# Nanobody design against a Bro-N domain-containing protein

The site on this Bro-N domain-containing protein, from a termite gut metagenome, posed a mixed chemical problem. A binder had to satisfy the backbone hydrogen bonds of an exposed strand while fitting a surface where hydrophobic side chains lay among both acidic and basic ones. All structures and outcomes here came from computation, and none was measured in an assay.

Target sequence: MKTTEKGRLSITTDRNNKQVVVFQPINNTIWMNRNELCELFGVYMQATNVAIDAIFKAKIFRVEDVCKCQRHVKGNRINYDITEVNLDVVVAMAFHLDSPNAMLLRKWFMEQLMRPKRIDFSLLNTTQNYSLN

Starting nanobody: QVQLVESGGGLVQAGGTLKLSCAASGSTFNIILMAWYRQAPGKQRELVASINDDGNTNYADSVKGRFTISKDNAENTLYLRMNSLKPEDTAVYYCKALQRRVLRFVEYWGQGTQVTVSS

Predicted structure:
Amino acid sequence: MKTTEKGRLSITTDRNNKQVVVFQPINNTIWMNRNELCELFGVYMQATNVAIDAIFKAKIFRVEDVCKCQRHVKGNRINYDITEVNLDVVVAMAFHLDSPNAMLLRKWFMEQLMRPKRIDFSLLNTTQNYSLN
Amino acid sequence: QVQLVESGGGLVQAGGTLKLSCAASGSTFNIILMAWYRQAPGKQRELVASINDDGNTNYADSVKGRFTISKDNAENTLYLRMNSLKPEDTAVYYCKALQRRVLRFVEYWGQGTQVTVSS
Repeated sequence: MKTTEKGRLSITTDRNNKQVVVFQPINNTIWMNRNELCELFGVYMQATNVAIDAIFKAKIFRVEDVCKCQRHVKGNRINYDITEVNLDVVVAMAFHLDSPNAMLLRKWFMEQLMRPKRIDFSLLNTTQNYSLN
Repeated sequence: QVQLVESGGGLVQAGGTLKLSCAASGSTFNIILMAWYRQAPGKQRELVASINDDGNTNYADSVKGRFTISKDNAENTLYLRMNSLKPEDTAVYYCKALQRRVLRFVEYWGQGTQVTVSS
């Protein structure tokens, strides 16, 4: 189940049985829970949990910047259960996991980096087109 | 479970020095952040200083240059050295520890130690 406020990253099959990545970010990111991550990467929950734990152990990200948590107070102890992770964690997971879906996502991410970017012509004070096919 | 016990508070004259200690005991593995907070009467609890498991520190602007946070990993003890104390530093000082578990973070608090700075 998907919400429009979380954005979307998924792998679907087109009419020719070719896998296609659907990426629809909101506010320059997406948010995914563990069930959605299992579906995306084609792995079981334990592999998802191990990957997330390994990424946080590597200290690449501040948890507060890339996670949503559910907060529970019990006396002088407060539990923060991680409920969702953002695009930064998802990208890191793609390079940590070795599933067929992770491999496809890694290739897709690299392809997006090599696509030409649209140049803002207001900065150049002229009209200029940039395209790479 | 982690237990935090603060000590070292007391009454001190303005300009004086105190050193607070916070002993952590119990299941203290994977403590990724420890911090001192303080709460003055009628005010909200505020961060004073923090130190993470890489040794990186952060200080509130009001205490920079006067307070030093440090941690003894062998003894699982957090310290706060407070120099040039001012009456506005009067508060209950609380120790916090943040523990990372599998897909969970657990925040533990001590009971606090009183610091009173007389003018």

Numbering runs sequentially along each chain, without an antibody scheme. At the start, the binder's CDR3 lay along the target strand, with Leu103, Phe105 and Glu107 making backbone hydrogen bonds to target Ile82, Tyr80 and Ile78, respectively. Each step was built on and compared with the reference, the best design up to that point.

1. The I32E/L98F variant may well bind more tightly than the starting design, the prediction suggested. In CDR1, Ile32 had made no stable contact, while Glu32 just reached target Lys59; CDR3 position 98 had no lasting contact before or after. Elsewhere, binder Phe105 gained packing against target Phe56, and binder Glu107 lost its packing against target Ile78. An acid near lysine plausibly helped, but this step could not separate the two changes. Both were carried forward.

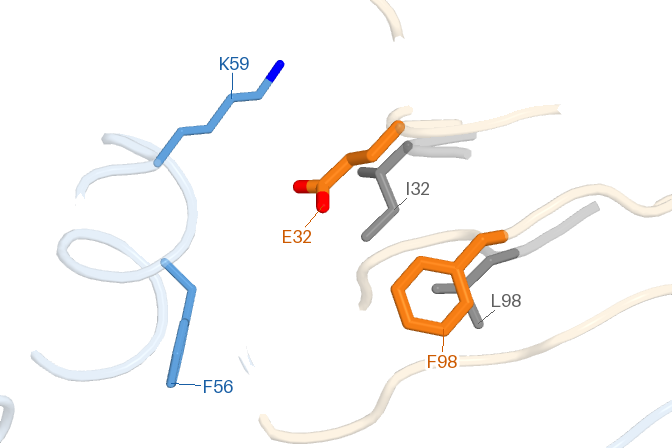
I32E/L98F near target Phe56 and Lys59, with old side chains in gray, new ones in orange and target residues in blue. Only one of the repeated predictions is pictured each time, with dashes for its possible hydrogen bonds; only those that persist from model to model count as bonds in the text.

2. The V106H variant was predicted to engage the target far less strongly than the reference did. CDR3 Val106 had only brushed target Arg77, Ile78 and Asn79, whereas histidine packed against Arg77 and Asn79 and hydrogen-bonded to the latter. Binder Arg100, meanwhile, lost its packing with target Phe56. Valine's preference for strand geometry may have been worth more than the added contacts.

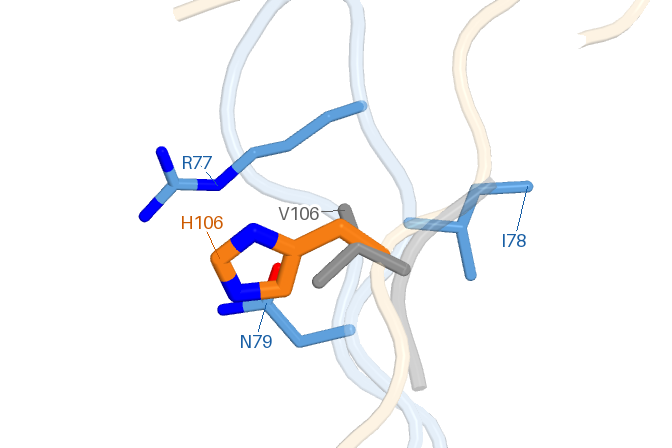
V106H beside target Arg77, Ile78 and Asn79.

3. Grafting D53W onto the reference left its modelled grip about the same. The binder's Asp53, in CDR2, had formed a salt bridge with target Lys59, and tryptophan lay against that lysine instead. Packing a ring along the lysine chain may have offset the lost charge pair. The change was not kept.

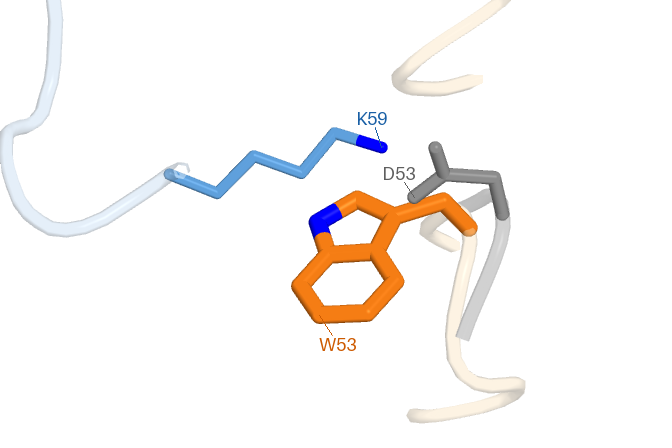
The binder's D53W change beside target Lys59.

4. The computed interaction of the R100N/E107W variant lost a great deal of strength against the reference. In CDR3, Arg100 had formed a salt bridge with target Asp53 and rested against Phe56 and Lys57, while binder Glu107 had hydrogen-bonded to target Tyr80. The variant could not be placed reliably, so its contacts were unknown, and the loss could not be assigned to either change.

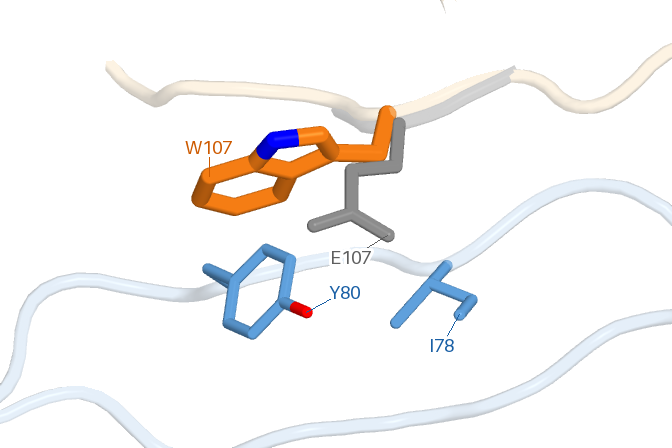
E107W near target Ile78 and Tyr80, with the variant laid onto the earlier design's pose.

5. Taken alone, R101Y was expected to bind far less tightly than the reference. CDR3 Arg101 had grazed target Asp53, and tyrosine grazed both Asp53 and Arg77. Binder Gln1 lost a hydrogen bond to target Arg77, and binder Arg100 left target Phe56 and sat near the like charge of Lys57. The cost may have come from these shifts, or from removing a positive charge near the target's aspartate.

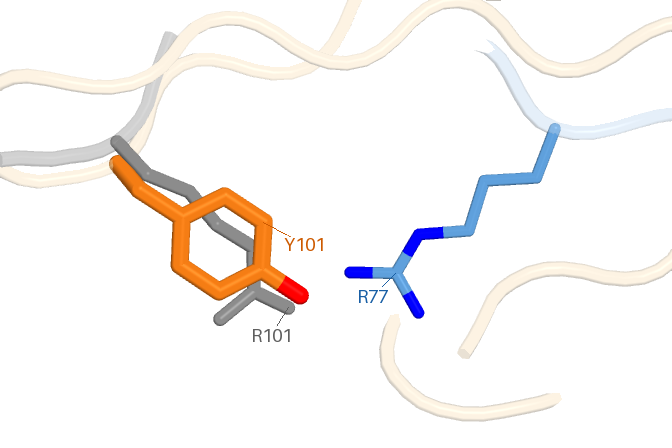
R101Y near target Arg77.

6. In the model, the F105T/E107T variant engaged the target much less strongly than the reference did. Binder Phe105 had covered the hydrophobic patch of target Phe56, Val63 and Ile82, and binder Glu107 had contacted target Tyr80. No dependable pose emerged. Threonine suits strands but was probably too short to replace these side chains, although their separate effects were not resolved.

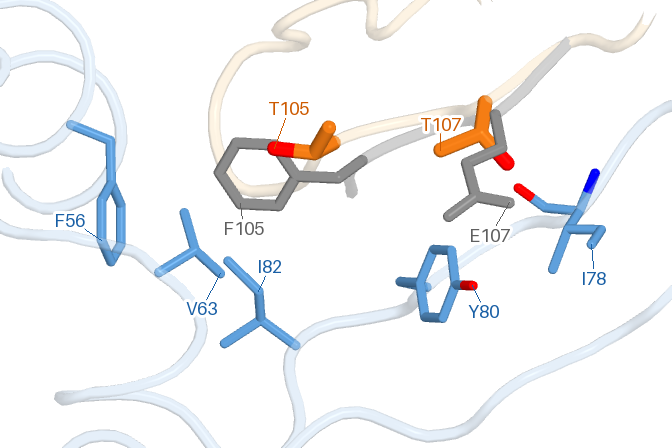
F105T/E107T laid onto the earlier design's pose, with target Phe56, Val63, Ile78, Tyr80 and Ile82.

7. Introducing V106Y loosened the reference's predicted grip. Tyrosine packed against target Arg77 and Asn79, which valine had touched only lightly. As with histidine, more contact brought no benefit. The larger tyrosine cost less than histidine, so strand preference, high for valine and lowest for histidine among the three, seemed a better explanation than size.

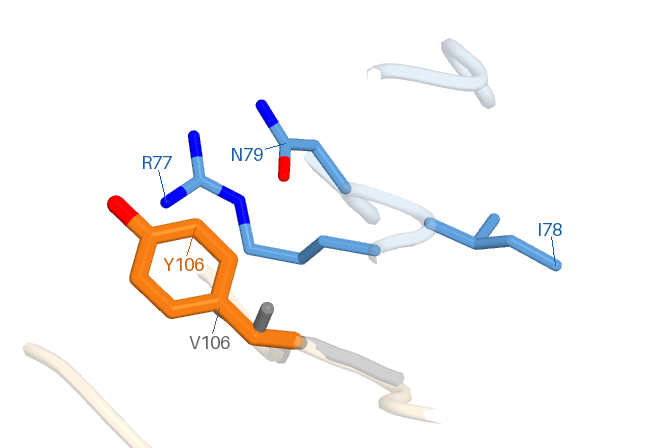
V106Y alongside target Arg77, Ile78 and Asn79.

8. The interaction made by the E107L variant was computed to fall far below the reference in strength. Leucine kept the backbone bond to target Ile78 and packed against Ile78 and Tyr80, but it lost glutamate's hydrogen bond to Tyr80. This suggested that the carboxylate mattered and that hydrophobic contact could not replace it.

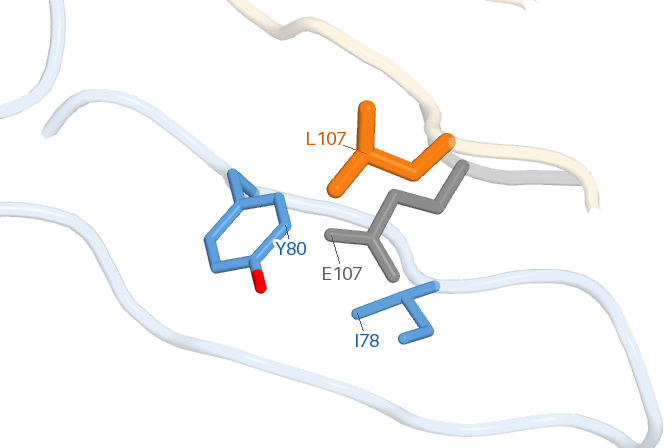
E107L beside target Ile78 and Tyr80.

9. On its own, L103I was predicted to bind more tightly than the reference. Like leucine, isoleucine at this CDR3 position lay against target Arg34 and Asn49 and kept the backbone bond to Ile82. Contact with target Ile52 was lost, while binder Val102 gained packing against target Asn49 and Asp53. Branching closer to the backbone may have seated this stretch of the loop better. The variant became the reference.

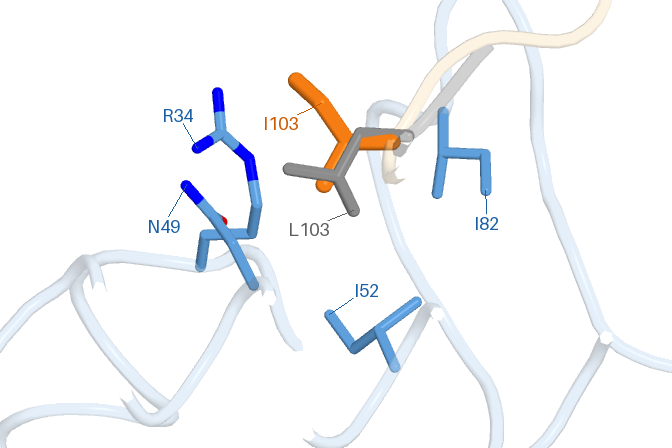
L103I among target Arg34, Asn49, Ile52 and Ile82.

10. As modelled, the R100F variant engaged the target far less strongly than the reference did. Phenylalanine touched target Asp53 but could not form arginine's salt bridge, and the packing against target Phe56 and Lys57 also disappeared. The position appeared to need a positive tip on a long, flexible chain.

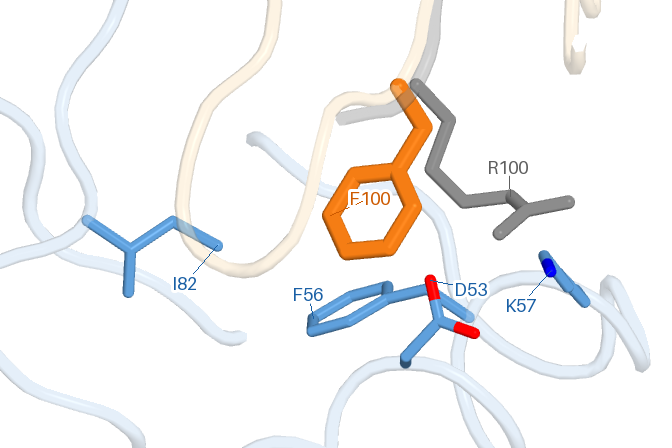
R100F with target Asp53, Phe56, Lys57 and Ile82.

11. Grafting V102L onto the reference sharply loosened its computed grip. Both CDR3 residues packed against target Asn49 and Asp53, but with leucine the hydrogen bond from the binder's backbone to that aspartate was gone. The longer side chain may have pushed the loop out of its close fit against the helix.

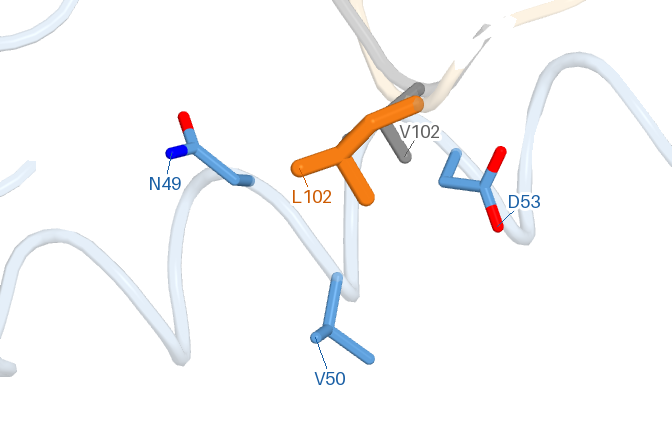
V102L near target Asn49, Val50 and Asp53.

12. The predicted interaction of the F105W variant lost much of the reference's strength. Phenylalanine had fitted against target Phe56, Val63 and Ile82 while its backbone bonded to Tyr80. Tryptophan yielded no trustworthy pose, so its contacts could not be read. Its larger ring was possibly too bulky to occupy the patch with the strands still paired.

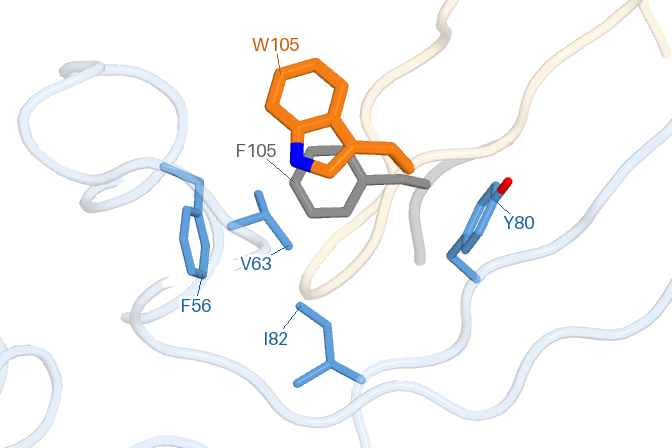
F105W laid onto the earlier design's pose, with target Phe56, Val63, Tyr80 and Ile82.

13. Taken alone, E32Q was expected to bind much less tightly than the reference. Glu32 had been in marginal contact with target Phe56 and Lys57, and glutamine was similarly marginal with Phe56 and Lys59, so the contacts did not explain the loss. Since the two side chains differ mainly in charge, longer-range attraction to the target's lysines was a reasonable inference.

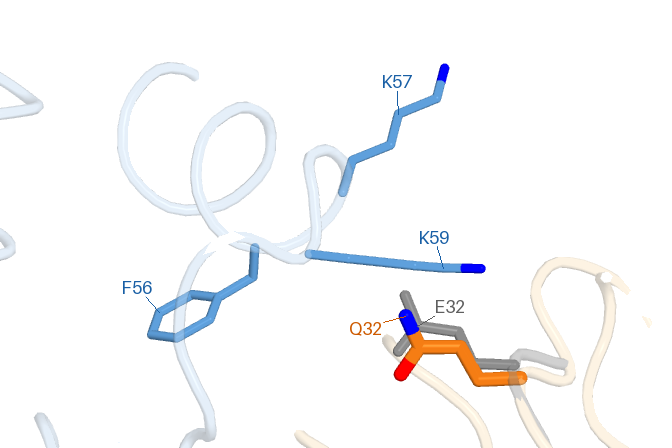
E32Q near target Phe56, Lys57 and Lys59.

14. The Y108K variant engaged the target far more weakly than the reference in the prediction. Tyr108, at the end of CDR3, had lain against target Arg77; the lysine variant could not be positioned with confidence. Aromatic rings pair well with arginine, and a positive charge there probably introduced repulsion.

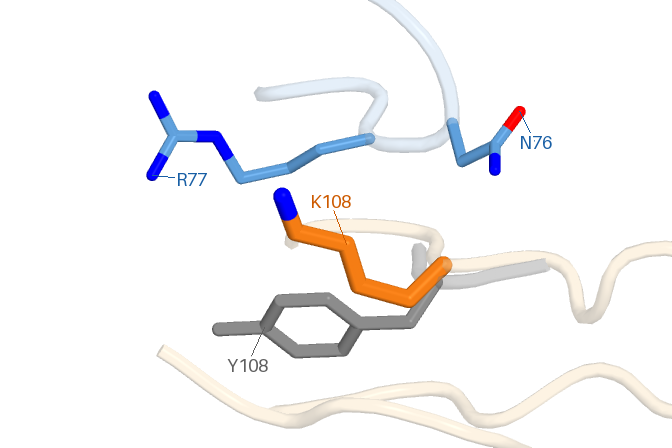
Y108K laid onto the earlier design's pose, with target Asn76 and Arg77.

15. Adding I103N to the reference improved its predicted grip. Asparagine kept the packing against target Arg34 and the backbone bond to Ile82, and it hydrogen-bonded to Asn49, where isoleucine had only packed. Binder Arg104 shifted its packing from target Asn79 to Asp81, and binder Val102 stopped packing against target Asp53. A small amide seemed to suit these polar neighbours better than leucine or isoleucine had. The change was kept.

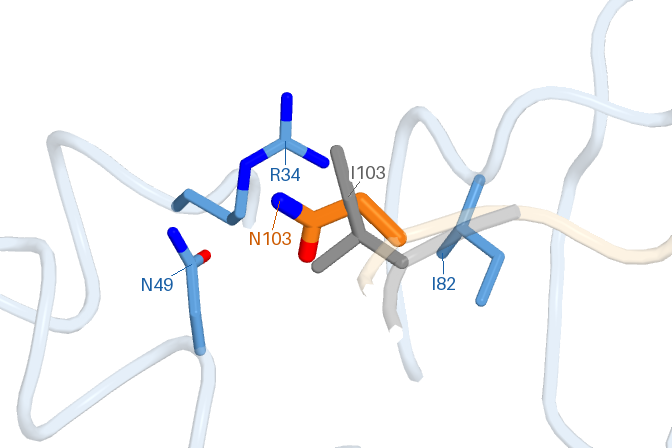
I103N with target Arg34, Asn49 and Ile82.

The best design overall carried I32E/L98F/L103N relative to the start. It was predicted to bind far more strongly than the starting nanobody, and its interface was modelled with confidence.

Final sequence: QVQLVESGGGLVQAGGTLKLSCAASGSTFNIELMAWYRQAPGKQRELVASINDDGNTNYADSVKGRFTISKDNAENTLYLRMNSLKPEDTAVYYCKAFQRRVNRFVEYWGQGTQVTVSS

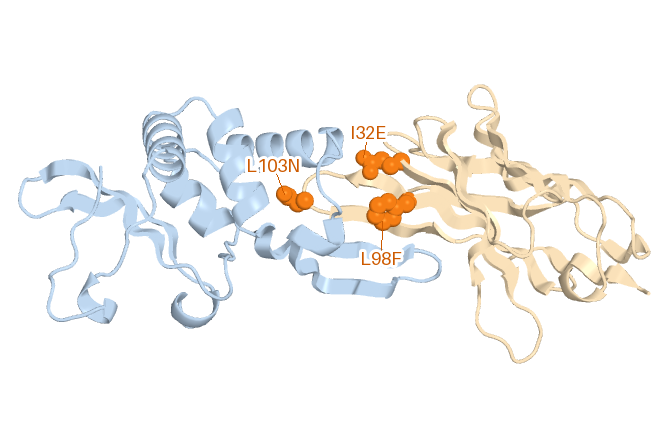
The final complex, with the target in pale blue, the binder in pale orange and side chains that differ from the start as orange spheres.

Overall, the predictions favored a binder that paired its backbone with the target's through positions 103, 105, 107 and 109. Along that stretch, they favored asparagine at 103 for target Asn49, phenylalanine at 105 for the hydrophobic patch, valine at 106, glutamate at 107 for target Tyr80, and tyrosine at 108 against target Arg77. Binder Arg104 formed a salt bridge with target Asp81 but was never varied. Facing the helix, the preferred binder residues were arginine at 100 for target Asp53, arginine at 101, a compact valine at 102, and an acid at 32 near the target's lysines; binder position 53 accepted either aspartate or tryptophan. The predictions argued against enlarging positions 102, 105 or 106, removing the charge at 32, 100, 101 or 107, and placing lysine at 108.